Client: The target is a bacterial cyclophilin TM1367-like domain-containing protein.

Target sequence: MEIKLIIENEEFSGRLYDNPTGRKIAEMLPLIIRMSRWGDEYYGSIGARFPLADDATDEMKVGELAYWPSGSAFCIFFGPTPVSHGNEPRMASEGNPFGMLKGDVSPLKKMGGSISVRVEKI

Starting minibinder: QKLNFDFEKDMDDPEKLFAFIKQLAEDNGVDDFTPEVLKNEELFILIQMKIYPKVAAQGDDKLLEEFNKAFKKLLEEVRKLQ

This is the structural model for those sequences.
Amino acid sequence: MEIKLIIENEEFSGRLYDNPTGRKIAEMLPLIIRMSRWGDEYYGSIGARFPLADDATDEMKVGELAYWPSGSAFCIFFGPTPVSHGNEPRMASEGNPFGMLKGDVSPLKKMGGSISVRVEKI
Amino acid sequence: QKLNFDFEKDMDDPEKLFAFIKQLAEDNGVDDFTPEVLKNEELFILIQMKIYPKVAAQGDDKLLEEFNKAFKKLLEEVRKLQ
């Protein structure tokens, strides 16, 4: 599923994976999420509890969207976090990858400590 | 106020790493960073996540970098105790 994220007057295209978590996120769209910065990650609660996926992991890819069960959070990864072993994006604990942003995510690195993210179907 | 921590000398001293992070936590109103936290990696990470945005909001990029380096070093010690 094709999606759009609107963040601080920037627009990012992406897609939801065809997996259980991605389908659950799709059912909740549109979303408006207040997110906090944690290294090169933004995360914010969506108030929904999802089970841990069969492919749950803490190592993410640049541009990847994932669900963090501990915070019931929608997460956006764009570089290393405080728990990264090197330069890889890494979630605080295991979670569920569910999507990917397209193109250049480096504008996120210049944004502040708190943002408002609107997530829509295209 | 200067923090009493030498990044060339103190990075291998778990007590000084803990004291540095504890001072940053207290200066930012986070009072639950205690020695007990070091016994549980998940709790240690969660409390760091409470401190992080408050340190970042100070706008001192060098301090934030120092905080993250001290956190990662102390996390290595926490992991050895698991």

Consultant: The structures and binding effects I describe may be plausible, but all are computed, not measured.

Client: What happens when the binder's Tyr52 goes to Phe and Phe71 to Trp?

Consultant: Tyr52 lies against target Trp38 and Pro82 and hydrogen-bonds to the Gly39 backbone, while Phe71 rests on target Pro82 and Val83. The mutant is predicted to bind worse, so the starting design remains the parent sequence. No reliable pose emerges, but Phe lacks the hydroxyl for that bond, and Trp may be too bulky.

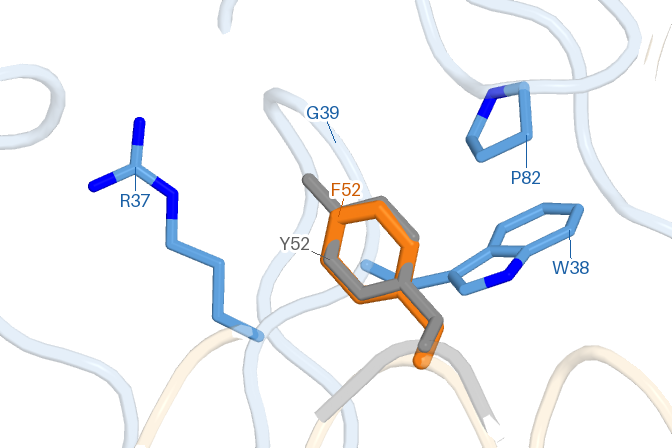
Tyr52 to Phe, with the old side chain gray, the new one orange, and target Arg37, Trp38, Gly39 and Pro82 blue. Each close-up shows one of several predicted models, with close polar atoms joined by dashes; the text goes by what most predictions agree on, which may be fewer bonds.

Client: What about Gln48 to Arg with Met49 to Trp?

Consultant: Gln48 hydrogen-bonds to target Trp38 and touches Pro82; Met49 sits among the target's aromatic Trp38, Tyr43 and Trp68. These changes are expected to reduce affinity and are dropped. The binder's placement becomes uncertain, perhaps because larger side chains crowd Trp38.

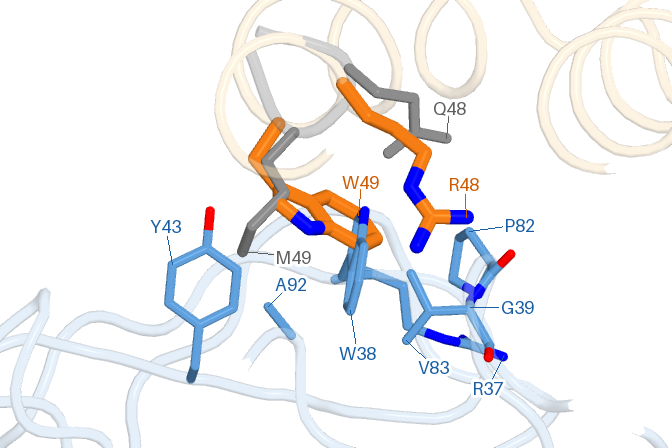
Gln48 to Arg and Met49 to Trp, overlaid on the parent pose near target Trp38, Tyr43 and Pro82.

Client: And Pro53 to Lys with Asn68 to Asp?

Consultant: Pro53 has no lasting target contact, and Asn68 only grazes target Pro82. This mutant is predicted to bind far better and becomes the parent sequence. Lys53 meets target Ser36, Asp68 still grazes Pro82, and the binder's Lys72 gains hydrogen bonds to the backbone of target Thr81 and Pro82. Proline cannot donate a helical hydrogen bond, so replacing it may steady helix 4, though this mutant cannot separate the two changes.

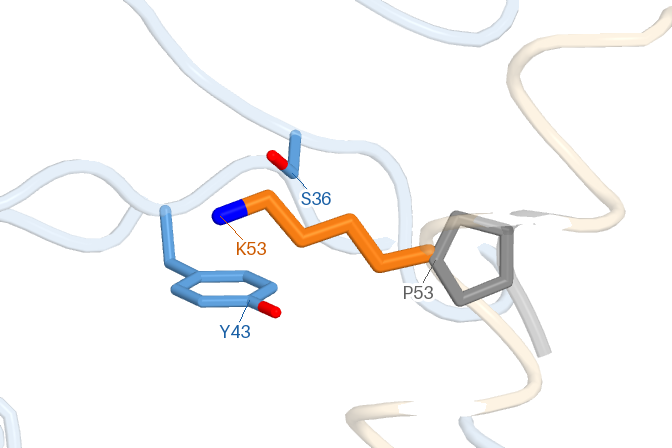
Pro53 to Lys, beside target Ser36 and Tyr43.

Client: How do Glu65 to Asp and Leu81 to Ala fare?

Consultant: Both are in the binder's helix 5, without steady target contact. Predicted binding is about the same, and the parent sequence stays. The shorter replacements do not engage the target either, which probably explains it.

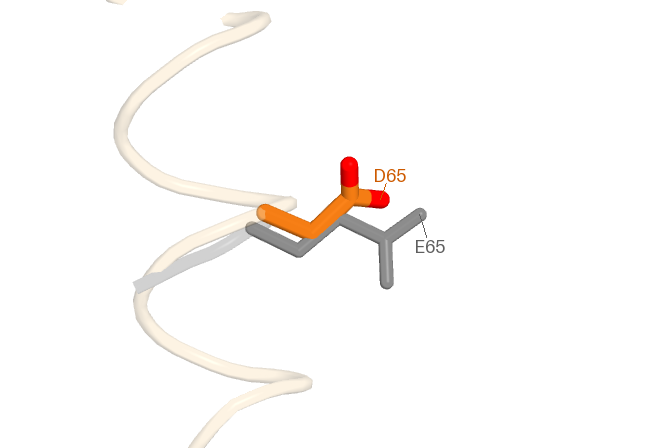
Glu65 to Asp, with no target residue close enough to draw.

Client: Suppose Lys53 goes to Leu and Asp68 to Ile.

Consultant: Lys53 rests against target Ser36, and Asp68 brushes Pro82. The pair is computed to be unfavorable and is set aside. Leu53 hardly reaches Ser36, Ile68 loses contact, and binder Lys72 loses its backbone bonds to the target. Since Leu suits helices, avoiding proline may not be everything: polar side chains may matter at one or both sites.

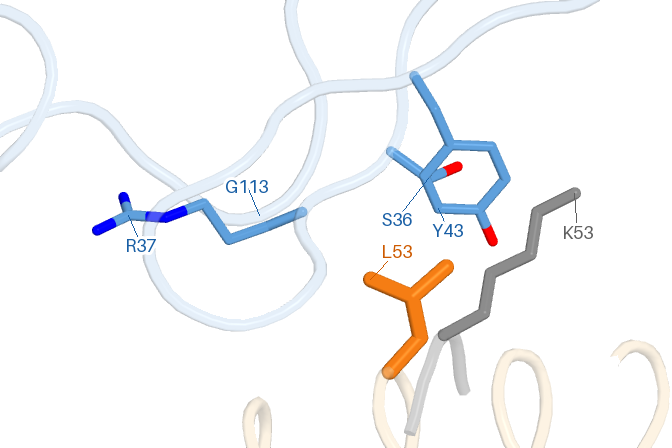
Lys53 to Leu, near target Ser36, Arg37 and Tyr43.

Client: What of Lys62 to Glu and Lys73 to Arg?

Consultant: Neither helix 5 residue holds a contact with the target. Expected affinity is essentially unchanged, and neither change is kept. The new residues also stay clear, so even a charge reversal seems tolerated here.

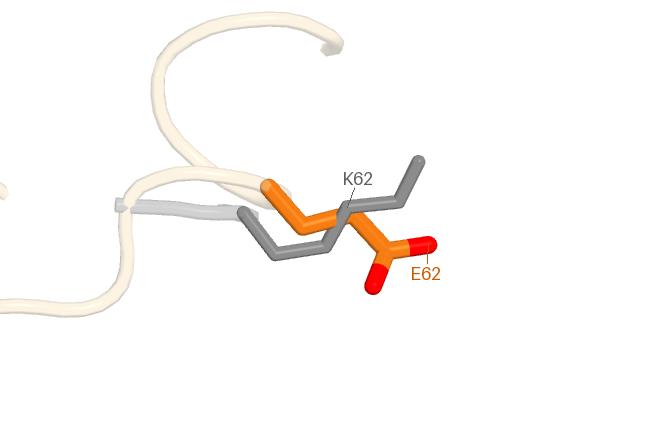
Lys62 to Glu, with no target residue in range.

Client: And Phe71 to Leu with Lys72 to Met?

Consultant: Phe71 covers target Pro82 and Val83, while Lys72 lies along Pro82 and bonds to that loop's backbone. By the model, this mutant is less likely to bind, so it is dropped. Both new residues touch only Pro82. Binder Leu75 picks up target Val83, but binder Ile45 leaves target Trp38. Leu probably covers the loop less fully than a ring, and Met cannot donate lysine's side-chain hydrogen bonds.

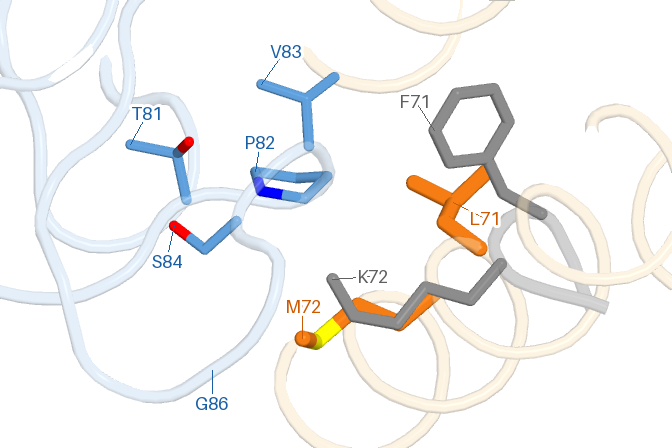
Phe71 to Leu and Lys72 to Met, by target Thr81, Pro82, Val83 and Ser84.

Client: What do Met11 to Lys and Glu41 to Ala do?

Consultant: Met11 in helix 1 and Glu41 in helix 4 have no persistent target contact. Together the changes are expected to enhance affinity, and both enter the parent sequence. Neither new residue engages the target, so contacts do not explain the gain.

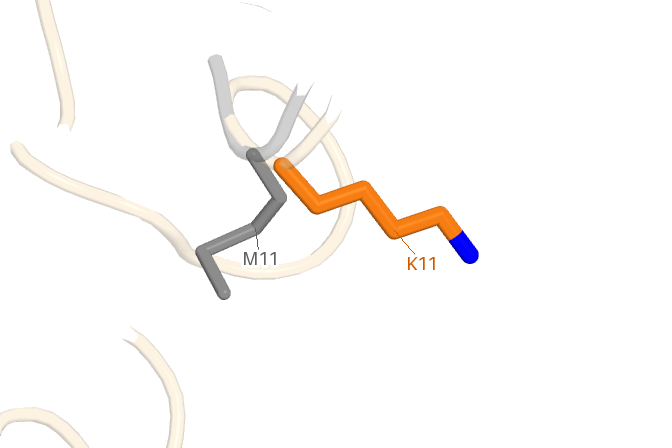
Met11 to Lys, with no target residue near enough to show.

Client: How about Leu46 to Trp and Lys53 to Met?

Consultant: Leu46 leans on target Trp68, and Lys53 now just skims target Ser36 and Tyr43. The pair is predicted to destabilize the complex greatly and is discarded. There is no dependable pose to inspect; Trp may crowd Trp68, or the lysine's charge may be missed.

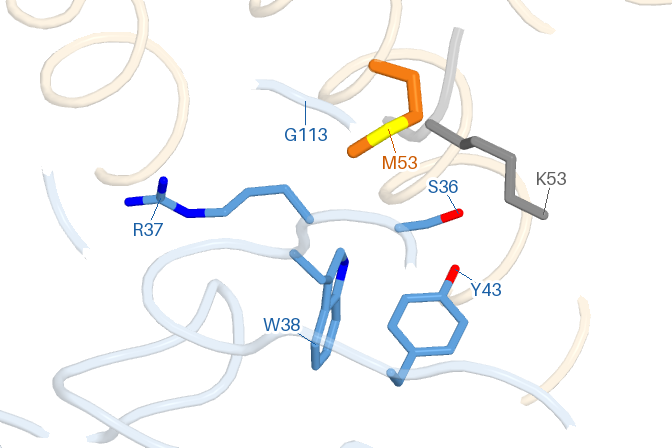
Lys53 to Met, overlaid on the parent pose near target Ser36, Trp38 and Tyr43.

Client: And Pro35 to Arg with Glu42 to Asp?

Consultant: Pro35 in helix 3 and Glu42 in helix 4 lack steady target contacts. The changes are computed to be roughly neutral, leaving the parent sequence as it is. Neither adds a contact, and removing a proline is apparently no general recipe.

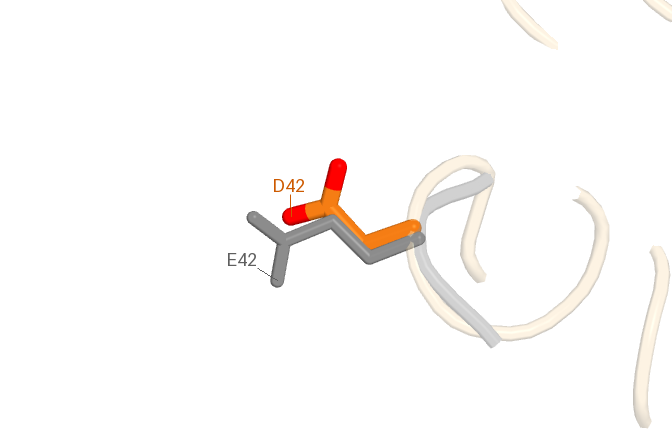
Glu42 to Asp, with no target residue within drawing distance.

Client: What if Met49 goes to Gln and Lys53 to Arg?

Consultant: Met49 now nestles against target Trp38, Tyr43, Trp68 and Ala92, while Lys53 skims Ser36 and Tyr43. This mutant is predicted to bind far worse and is not kept. Arg53 lies against Ser36, but Gln49 retains only the tryptophans. A polar amide probably suits this aromatic patch less than methionine's flexible, nonpolar chain, although Arg may share the blame.

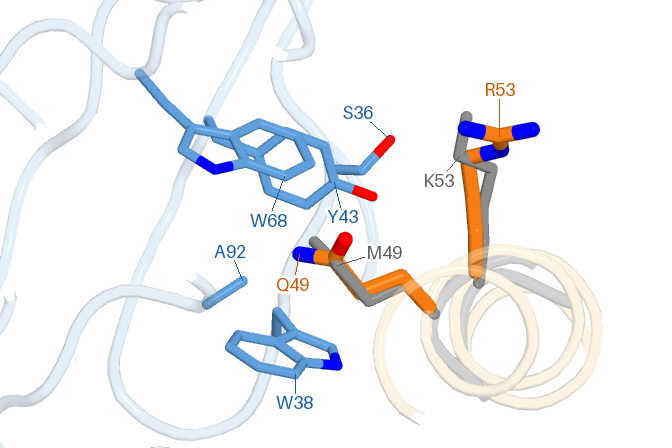
Met49 to Gln and Lys53 to Arg, among target Ser36, Trp38, Tyr43, Trp68 and Ala92.

Client: Consider Lys53 to Gly with Lys72 to Leu.

Consultant: Lys53 lightly touches target Ser36 and Tyr43; Lys72 bonds to the backbone of target Thr81 and Pro82. The changes are expected to reduce affinity sharply, so both lysines stay. Gly53 makes no steady contact, and Leu72 scarcely reaches Pro82. Glycine may loosen the helix, while Leu has no amine to offer the loop's carbonyls.

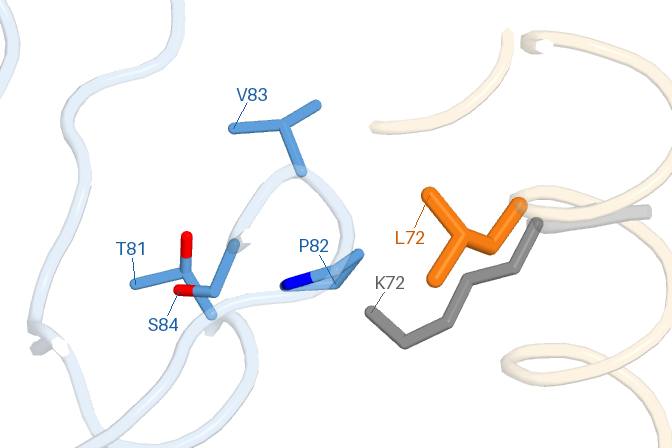
Lys72 to Leu, beside target Thr81, Pro82, Val83 and Ser84.

Client: What about Glu42 to Asp with Asp68 back to Asn?

Consultant: Glu42 has no regular target partner, and Asp68 grazes target Pro82. Predicted binding hardly moves, and the parent sequence stands. Asp42 brushes target Ser70 and Ser93, and Asn68 settles onto Pro82. Other contacts reshuffle: binder Ile45, for instance, trades target Trp38 and Val83 for Trp68. Since restoring Asn seems to cost little, Pro53 to Lys probably supplies most of the gain from their earlier pairing.

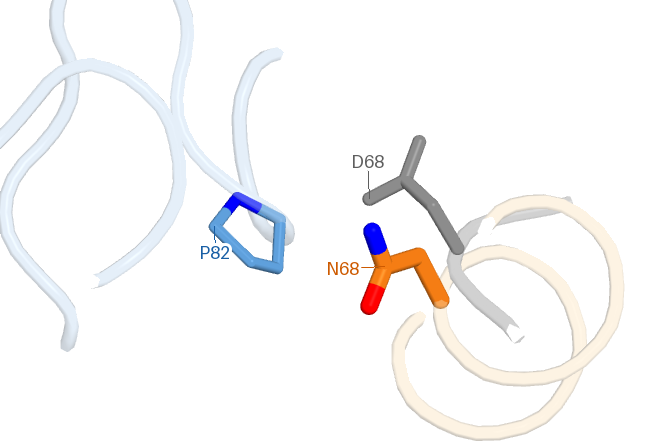
Asp68 to Asn, next to target Pro82.

Client: And Met49 to Val with Lys53 to Ser?

Consultant: Met49 spans the target's aromatic patch and Ala92, with Lys53 at the edge by target Ser36 and Tyr43. This pair is computed to be strongly unfavorable and is dropped. The binder shifts, Val49 keeps only Trp38 and Tyr43, and binder Lys72 loses its backbone bonds. Ser53 hydrogen-bonds to target Tyr43 and the Arg37 backbone, apparently without compensating. Short, branched Val likely lacks methionine's reach.

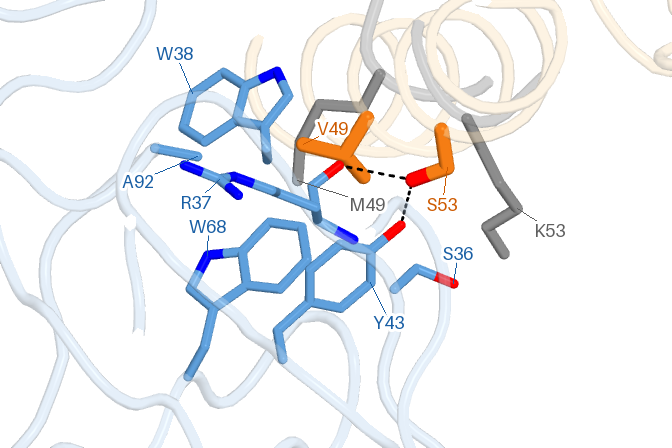
Met49 to Val and Lys53 to Ser, near target Arg37, Trp38, Tyr43 and Trp68.

Client: What follows from Lys53 to Trp and Lys72 to Trp?

Consultant: Lys53 borders target Ser36 and Tyr43, and Lys72 holds the backbone of target Thr81 and Pro82. The mutant is much less likely to bind, by the model, and is set aside. It cannot be placed reliably. Rigid rings may fit poorly where slender, charged chains lie.

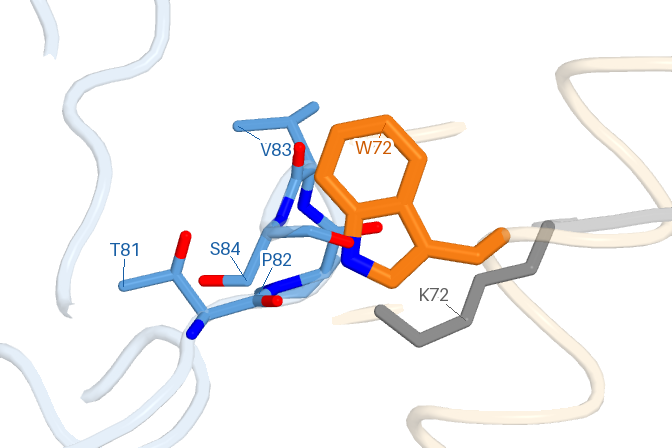
Lys72 to Trp, overlaid on the parent pose by target Thr81, Pro82, Val83 and Ser84.

Client: How does Met49 to Val do alongside Arg79 to Leu?

Consultant: Met49 contacts the target's aromatic patch, whereas Arg79, in helix 5, only brushes target His85. The pair is predicted to destabilize the complex severely and is discarded. No trustworthy pose results. Both mutants with Val49 fare badly, which points toward that change without isolating it.

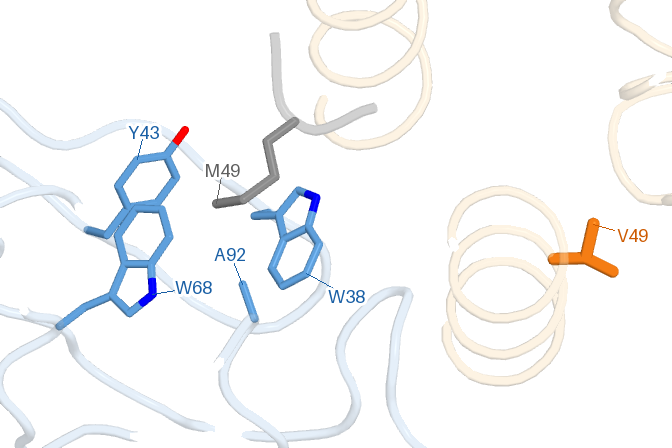
Met49 to Val, overlaid on the parent pose among target Trp38, Tyr43, Trp68 and Ala92.

Client: And Gln48 to Trp with Arg79 to His?

Consultant: Gln48 lies against target Trp38 and hydrogen-bonds to it; Arg79 skims target His85. Far worse binding is predicted, so the parent sequence is retained. The pose is uncertain, but Trp at 48 would plausibly sacrifice the amide's bond and crowd its partner.

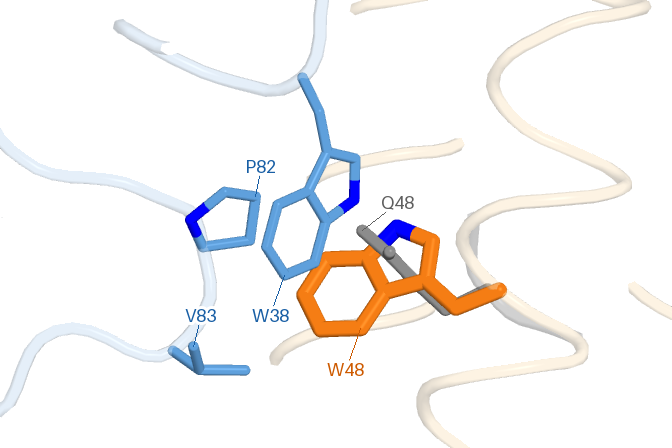
Gln48 to Trp, near target Trp38, Pro82 and Val83.

Client: What about Ile45 to Trp with Arg79 to Leu?

Consultant: Ile45 fits between target Trp38, Val83 and Ala92, while Arg79 just reaches target His85. These changes are expected to reduce affinity greatly and are not adopted. Without a credible pose, I can only infer that Trp may overfill the space Ile occupies.

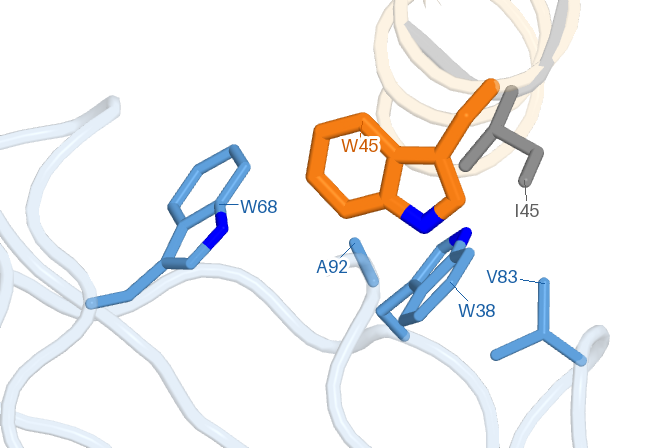
Ile45 to Trp, overlaid on the parent pose near target Trp38, Trp68, Val83 and Ala92.

Client: And Ile45 to Trp with Lys72 to Tyr?

Consultant: Ile45 occupies that same nonpolar niche, and Lys72 bonds to the target loop at Thr81 and Pro82. The combination is computed to be highly unfavorable and is dropped. Its placement is unresolved; crowding at 45 and losing the amine at 72 are both plausible causes.

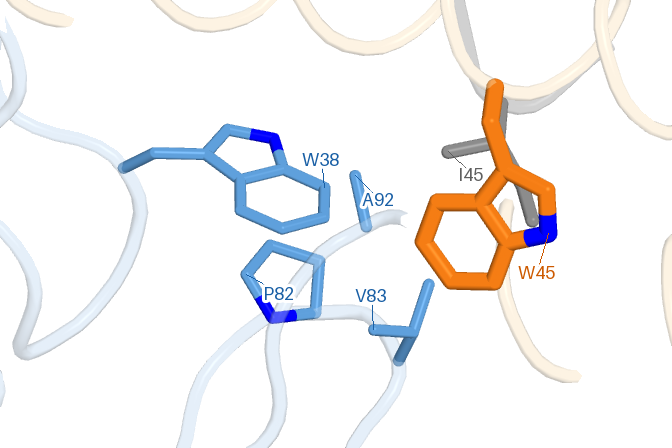
Ile45 to Trp, overlaid on the parent pose beside target Trp38, Pro82, Val83 and Ala92.

Client: Which design comes out best overall?

Consultant: The one carrying Met11 to Lys, Glu41 to Ala, Pro53 to Lys and Asn68 to Asp. It is predicted to bind far better than the start, with a confidently modelled interface.

Its sequence: QKLNFDFEKDKDDPEKLFAFIKQLAEDNGVDDFTPEVLKNAELFILIQMKIYKKVAAQGDDKLLEEFDKAFKKLLEEVRKLQ

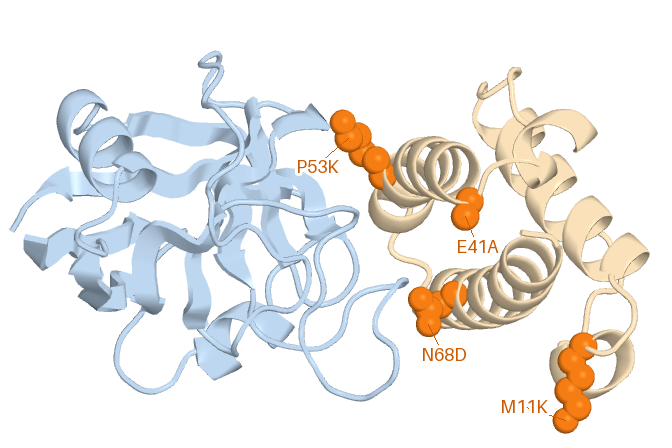
The final complex, with the target pale blue, the binder pale orange, and side chains that differ from the start as orange spheres.

Client: What does this target want from a binder?

Consultant: The predictions favor a helix 4 that fits closely around target Trp38. That means medium-sized nonpolar residues like Ile45 and Leu46, a long, flexible Met49 across the aromatic patch, an amide at 48 to bond with Trp38, and Tyr52 to reach the target's Gly39 backbone. On helix 5, they favor Phe71 over target Pro82 and Val83, and Lys72 bonding to that loop's backbone.

At binder position 53 they favor Lys over Pro, and away from the interface, Lys11 and Ala41 as a pair. They disfavor adding Trp at the interface, making position 49 shorter or polar, and replacing Lys53 or Lys72. Because every mutant carries two changes, each preference for a single residue remains an inference.